Biochemist: The binder covers a mostly helical surface, with one stretch of loop, on a carboxymuconolactone decarboxylase-like domain-containing protein.

The target sequence is: MSEVTITNRRADSSANEDLTRLARHGADAFGYQADLRVDRRLAQLLRLRVSQINNCTYCLNLHYEAARDAGIPRPVIDTLTAWWETDFHDDAARAALAYTEAITRVADATAADDVGARHTALAEHFPPDQILEIIGIVINMNVWTRLKLAEGAVPGFADQARP

The starting minibinder, 77 residues long, is: SQLMIELYELWREFKKKGKLTREQKREFTDKVAEIFRKYGINVDPFDEEFLYFVYKLIRAFKKYNRENGDDDDDDDD

The two are predicted to dock like this:
């Protein structure tokens, strides 16, 4: 199987220092290297869900791999787009997924009305400091998906790139 | 490979400081990118794919140390 590479179609955000700083802080604070209290598997599940909702192919390629590497079982990953129709998730994970969807779909008026209710449900399962971490994880991933979409960053197979 | 030797030596230097702070993790990531550039590999140290690579690199170095009898604090499983 050919190696996957990334082609950047539209813009290079690294050429702008402020865009770089915006993305860097979130990645340092809430990305893979961050020392968070929230479970690493849950964090990765939320990042993948944002990637799916925002249709970021760069993000999907990366975060499906990261979910597998975090030890999330394949059936859980494969059915994540319909997580509410599965029995794979405990109540805490379901609350976190519902919150993630509500804060990601903010342009949908129905989803925006749900944010308060989803926060209340989240608070039944997570202490305040972990709620803030979940907020940071989700917002950071939303920044990254939008950045990569704006750049036109897409995966492709290296052997199908013409010389 | 000399690239991997330099990366491992860099990680060893940072690990001597104990559990890495957020700032030290960023500094390590930036220095990994500098080493890659020295070998002609252009990387964006802020790109999410590169950040994930560095995360995997750290895990691999920790595993190597455990298997070779120097199993210090492993706080980033």
């Amino acid at each position: 199987m050919s190696e996957v590479t990334i082609t950047n179609r539209r813009a290079d955000s690294s050429a702008n220092e402020d865009l770089t700083r915006l993305a860097r802080h979130g990645a340092d604070a809430f990305g893979y290297q961050a020392d968070l209290r929230v479970d690493r598997r849950l964090a990765q599940l939320l990042r993948l869900r944002v990637s799916q909702i925002n249709n970021c192919t760069y993000c999907l390629n990366l975060h499906y791999e990261a979910a597998r590497d975090a030890g999330i079982p394949r059936p859980v990953i494969d059915t994540l787009t319909a997580w509410w129709e599965t029995d794979f998730h405990d109540d805490a994970a379901r609350a976190a997924l519902a919150y993630t969807e509500a804060i990601t779909r903010v342009a949908d008026a129905t989803a925006a009305d749900d944010v308060g209710a989803r926060h209340t449900a989240l608070a039944e399962h997570f202490p305040p400091d972990q709620i803030l971490e979940i907020i940071g994880i989700v917002i950071n991933m939303n920044v990254w998906t939008r950045l990569k979409l704006a750049e036109g960053a897409v995966p492709g197979f290296a052997d199908q790139a013409r010389p | 490979s000399q690239l991997m030797i330099e990366l491992y030596e860099l990680w060893r230097e940072f690990k001597k400081k104990g559990k890495l702070t957020r700032e030290q993790k960023r500094e390590f990531t930036d220095k990994v990118a500098e080493i890659f550039r020295k070998y002609g590999i252009n990387v964006d140290p802020f790109d999410e794919e590169f950040l994930y690579f560095v995360y995997k690199l750290i895990r691999a170095f920790k595993k190597y140390n455990r298997e070779n009898g120097d199993d210090d604090d492993d706080d980033d499983d």

How do they meet?

Structural biologist: The binder's second helix lies along target residues R24 to Q33. Its third helix and the preceding loop reach the target's Y32, Y58, L62 and W144. Every structure and binding outcome here is a computer prediction, with no measurement behind it.

Biochemist: What is the predicted effect of the binder mutation F46N?

Structural biologist: Positive, and by a wide margin. In the loop before helix 3, phenylalanine rests against the target's T20 and R24. Asparagine keeps both contacts and adds a hydrogen bond to R24, so a small polar group may suit this charged neighbour better. The binder's L51 and Y55 also gain contacts. This design becomes the parent sequence.

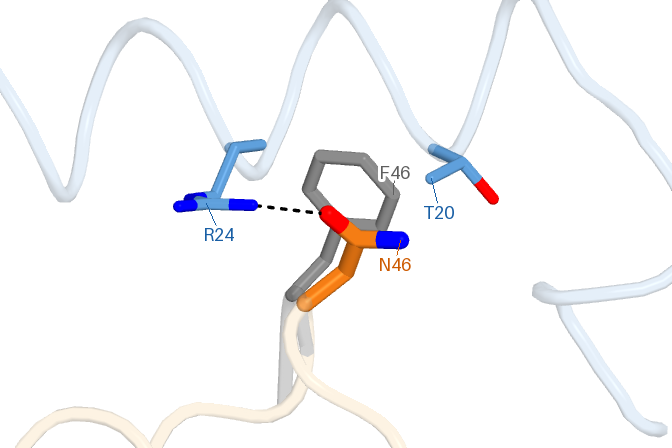
F46N beside target T20 and R24, with the old side chain gray, the new one orange and target residues blue. Dashes in these pictures mark polar contacts in a single prediction; a bond that most other predictions lack is treated as absent in the text.

Biochemist: What is the expected outcome of R26Q relative to that parent sequence?

Structural biologist: Likely comparable, so it is not kept. On helix 2, arginine forms a salt bridge with target D28 but sits near the positive target R24. Glutamine hydrogen-bonds to D28 instead, and losing an attraction and a repulsion together may even out.

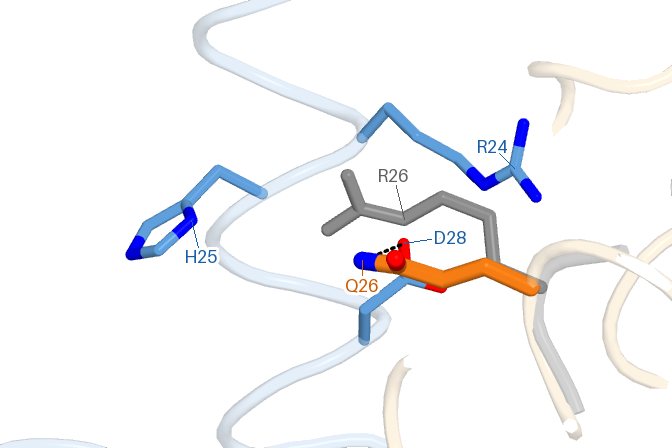
R26Q with target R24, H25 and D28.

Biochemist: Do D44N, E48Q, L51D and N65D together improve recognition of the target?

Structural biologist: Yes, predicted recognition improves, and all four carry forward. On helix 3, L51 leans on target R24 and bonds to target Q33 through its own backbone. Aspartate sits against the target's A27 and Y32, hydrogen-bonding to the Y32 backbone and to Q33. Binder Q48 keeps glutamate's contacts, including the bond to target H63, while positions 44 and 65 make little or no contact. D51 is a plausible contributor, though this design does not isolate it.

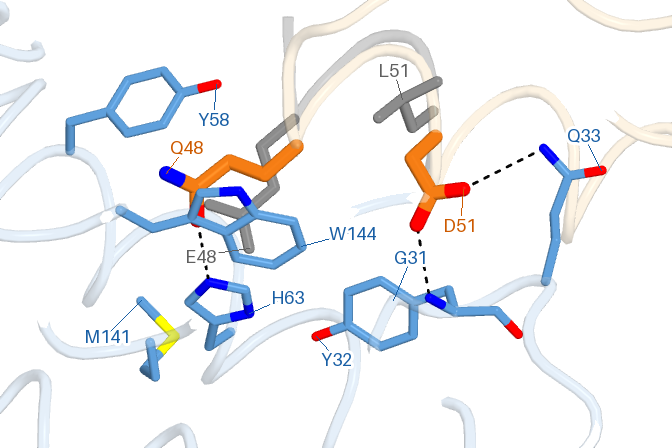
E48Q and L51D among target residues including Y32, Q33, H63 and W144.

Biochemist: Is the set Q48E, E49R, D51F and R66K beneficial, detrimental or neutral?

Structural biologist: Detrimental, as predicted here, and the parent sequence stands. Binder F51 still touches target A27 but gives up the bond to the target's Y32 backbone, which may explain the decline. In the same helix, E48 loses contact with target Y58, R49 reaches target I6 and L62, and position 66 stays off the interface.

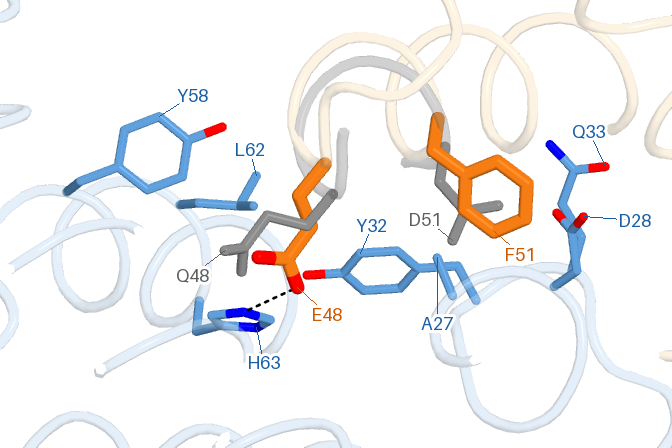
Q48E and D51F with target residues including A27, Y32, Q33 and H63.

Biochemist: What does I58L do to binding?

Structural biologist: The predicted effect is neutral, so isoleucine stays. Both side chains only graze target Q33 from helix 3, so reshaping this hydrocarbon probably matters little.

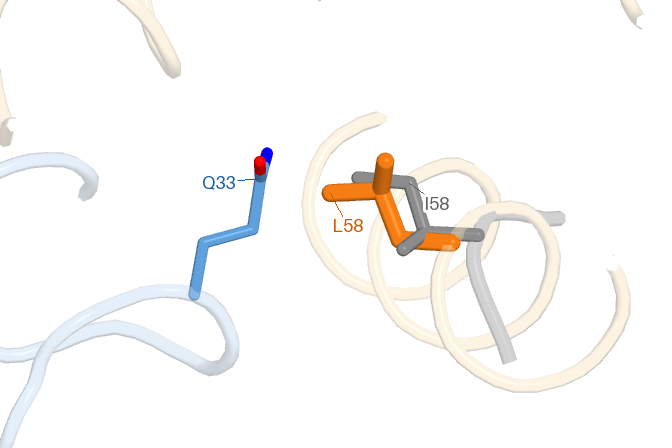
I58L near target Q33.

Biochemist: How are K17L, R22P and E49Q expected to compare with the parent sequence?

Structural biologist: Binding is likely impaired, and they are dropped. R22, on binder helix 2, lies against the target's D28 and A29. Proline loses both contacts, and binder D51 slips off target A27 and Y32. Binder Q49 holds target Y58 as glutamate does, and position 17 makes no lasting contact, so suspicion falls on the proline.

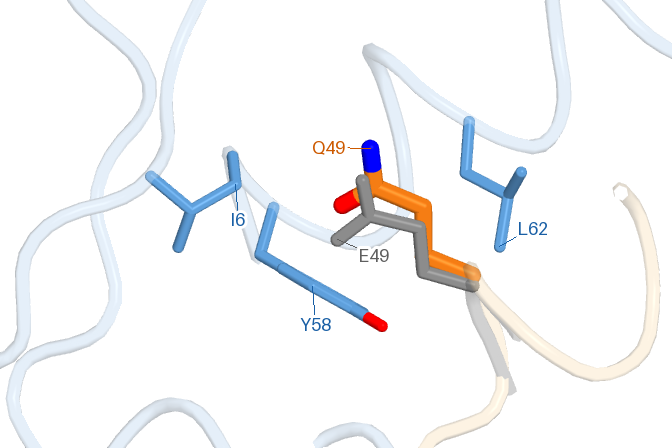
E49Q with target I6, Y58 and L62.

Biochemist: Do R26F, D30Y and D51H confer better recognition?

Structural biologist: No, predicted recognition worsens sharply, and none is kept. The mutations remove the charges behind two salt bridges, binder R26 to target D28 and binder D30 to target R24, along with the aspartate that bonds to the target loop. The mutant cannot be placed reliably, so its new contacts are unknown.

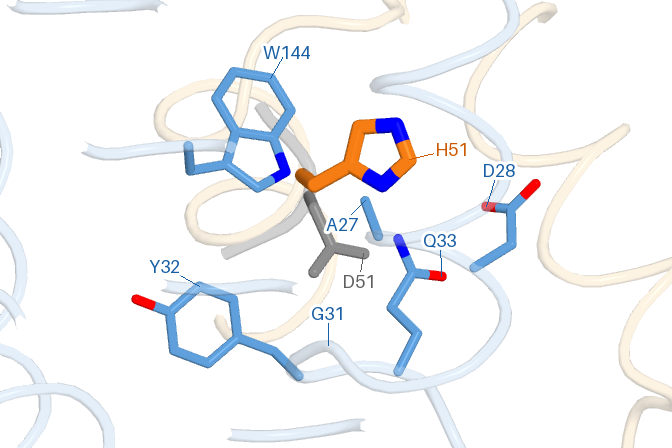
D51H with target residues including A27, Y32 and Q33.

Biochemist: Which label fits K25V?

Structural biologist: Strongly detrimental in the prediction, so lysine stays. From helix 2, it hydrogen-bonds to the backbone of target Q33 and forms a salt bridge with target D35. Valine still touches Q33 but makes neither bond, and binder D51 loses packing too. Lysine's reach and charge both seem to matter.

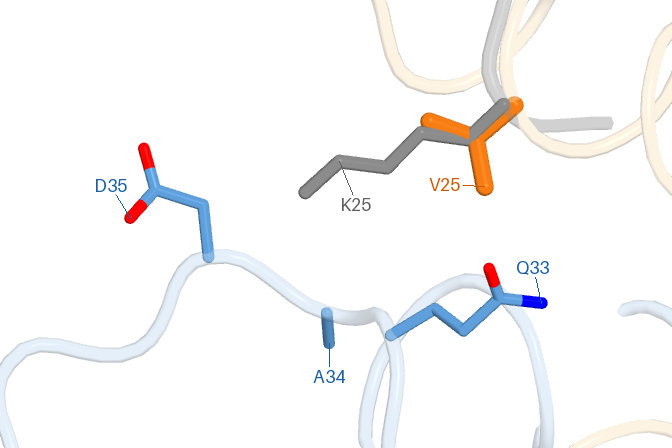
K25V beside target Q33, A34 and D35.

Biochemist: What is the effect of F36A, R37Q and I58R?

Structural biologist: Positive, by prediction, and all three enter the parent sequence. Where isoleucine only brushes target Q33, the longer arginine hydrogen-bonds to it. Binder E49 also now bonds to target Y58 through its side chain instead of its backbone. Positions 36 and 37 on helix 2 have no stable target contact, which points to R58, although indirect effects remain possible.

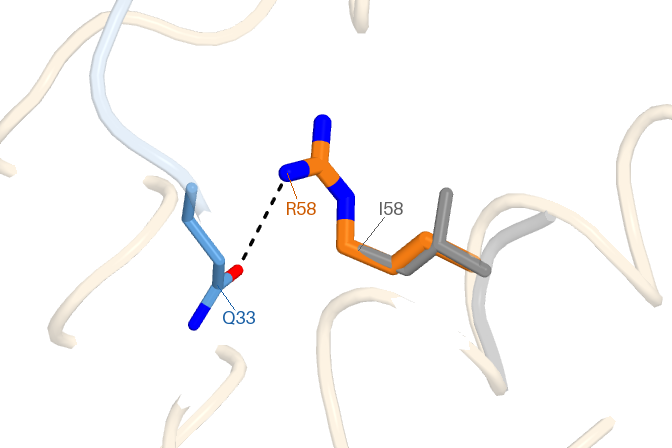
I58R beside target Q33.

Biochemist: What is expected of R26E, N46R, D51M and R58I?

Structural biologist: Binding is likely much impaired, so they are discarded. Binder E26 faces the negative target D28, and binder R46 sits by the positive target R24. Binder M51 loses the bond to the target's Y32 backbone, and I58 loses arginine's bond to target Q33. Repulsion and missing hydrogen bonds could both contribute.

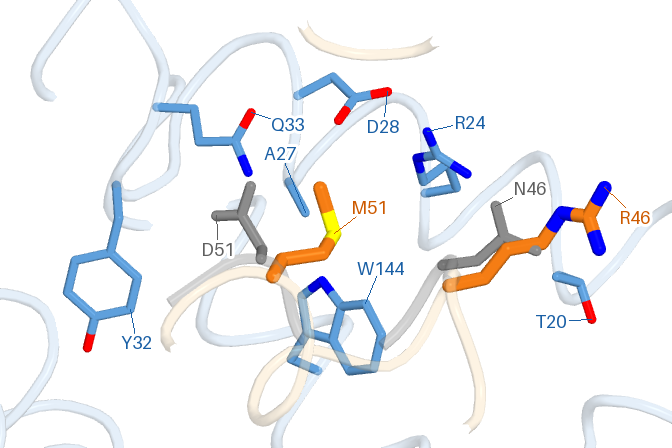
D51M and N46R with target residues including T20, R24, Y32 and Q33.

Biochemist: Does recognition improve with K25L, Q48F, K56W and R58L?

Structural biologist: No, it is predicted to worsen, and the parent sequence is unchanged. Binder F48 nestles among the target's Y32, L62, M141 and W144 but loses the hydrogen bond to H63. The other mutations remove salt bridges to target D35 and E65 and hydrogen bonds to target Q33. The added packing apparently cannot repay those polar losses.

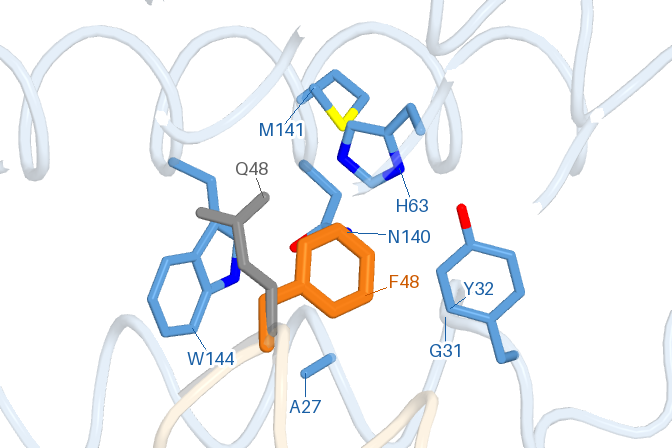
Q48F among target residues including Y32, H63, M141 and W144.

Biochemist: Would you label K16A beneficial, detrimental or neutral?

Structural biologist: Neutral in the model, and it is not adopted. Neither residue at this helix 1 position keeps in touch with the target.

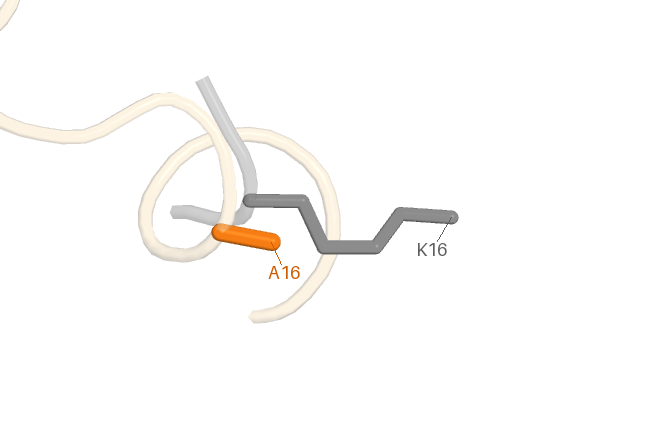
K16A, with no target residue near enough to draw.

Biochemist: What is the effect of K19E, R22M, N46M and D47N?

Structural biologist: Very negative for predicted binding, so none carries forward. In the binder's loop, D47 hydrogen-bonds to target Y58 and pairs with target K148, whereas neutral asparagine hardly reaches either. Binder M46 leaves target R24 for neighbours including S14 and W144, and binder Q48 loses its bond to target H63, suggesting a shifted fit. Binder M22 keeps arginine's packing, and E19 loses only a glancing contact.

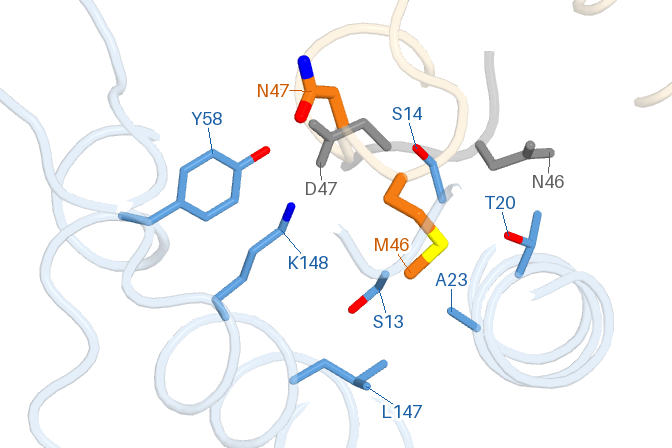
N46M and D47N, with the old binder overlaid on the new pose, near target residues including S14, T20, Y58 and K148.

Biochemist: How should N44Y, Q48I and Y55F fare against the parent sequence?

Structural biologist: Predicted binding is comparable, so the parent sequence remains. Binder I48 gives up target H63 and Y58 but gains A27 and Y32. Binder Y44 settles against target S14, while F55 keeps target Y32 and loses Q33. Gains and losses may cancel.

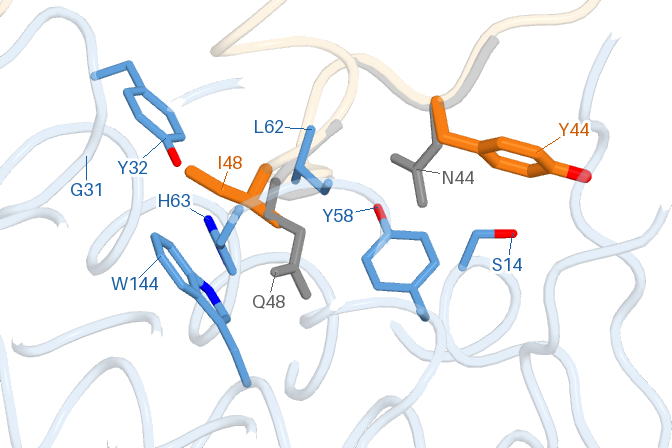
Q48I and N44Y with target residues including S14, Y32, L62 and W144.

Biochemist: Does K25H improve recognition?

Structural biologist: No, modelled recognition worsens, and lysine is retained. Histidine, shorter and mostly uncharged, only skims target Q33, losing the backbone bond there and the salt bridge to target D35. As with valine, the likely problem is the lack of a long, positive side chain.

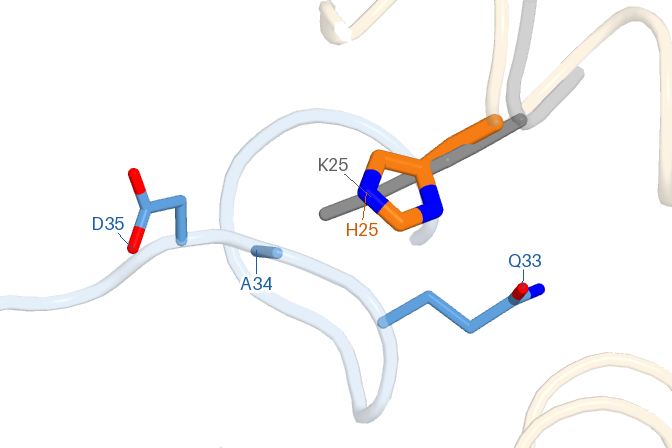
K25H beside target Q33, A34 and D35.

Biochemist: Which label suits D51I?

Structural biologist: Detrimental, with a large predicted loss, so aspartate stays. Isoleucine merely rests on target Q33, without aspartate's hydrogen bonds or its packing on target A27 and Y32. Binder Q48 also loses contacts. This mutation isolates position 51 and suggests that the target loop prefers a small hydrogen-bond acceptor there.

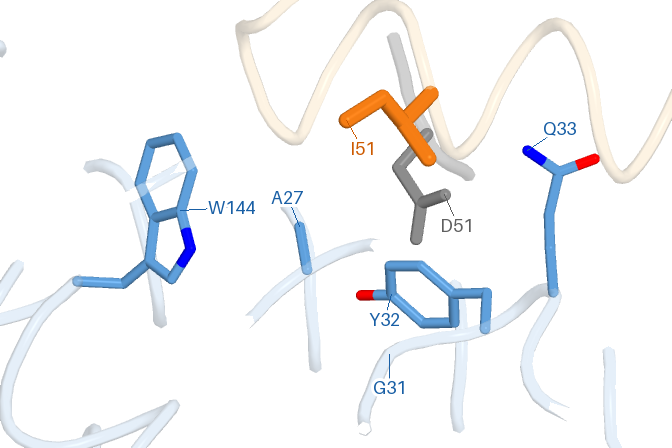
D51I with target A27, G31, Y32, Q33 and W144.

Biochemist: Which design is best overall?

Structural biologist: The one carrying F36A, R37Q, D44N, F46N, E48Q, L51D, I58R and N65D. It is predicted to bind far better than the start, with a confidently modelled interface.

Its sequence is: SQLMIELYELWREFKKKGKLTREQKREFTDKVAEIAQKYGINVNPNDQEFDYFVYKLRRAFKKYDRENGDDDDDDDD

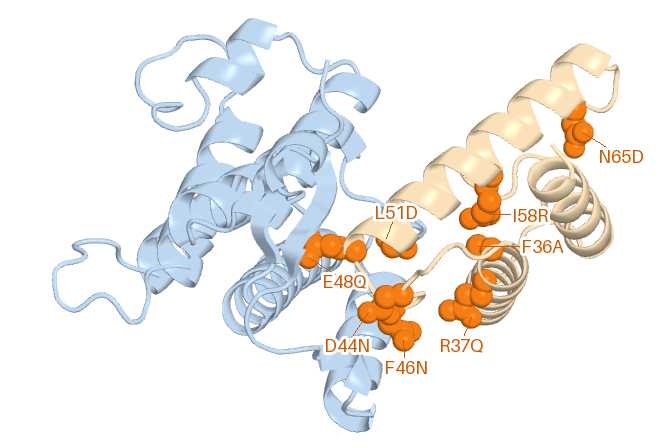
The whole final complex, with the target pale blue, the binder pale orange and side chains that differ from the start as orange spheres.

Biochemist: So what does this target want from a binder?

Structural biologist: The predictions favor polar partners for the target loop from Y32 to D35. The firmest cases are lysine at binder position 25 and aspartate at 51, each tested alone. Arginine at 58 adds a bond to that loop, though its benefit is inferred from a combination. At binder position 46, beside target R24, asparagine is much preferred to phenylalanine.

Combined mutations suggest keeping an acid at binder position 47 for target K148, a base at 56 for target E65, and a side chain at 22 that reaches target D28 and A29. Binder position 48 appears to accept glutamine or isoleucine against target L62 and W144, and 26 tolerates glutamine. The predictions disfavor hydrophobic replacements at 25 and 51 and, less certainly, proline at 22 or new like charges facing the target's R24 and D28.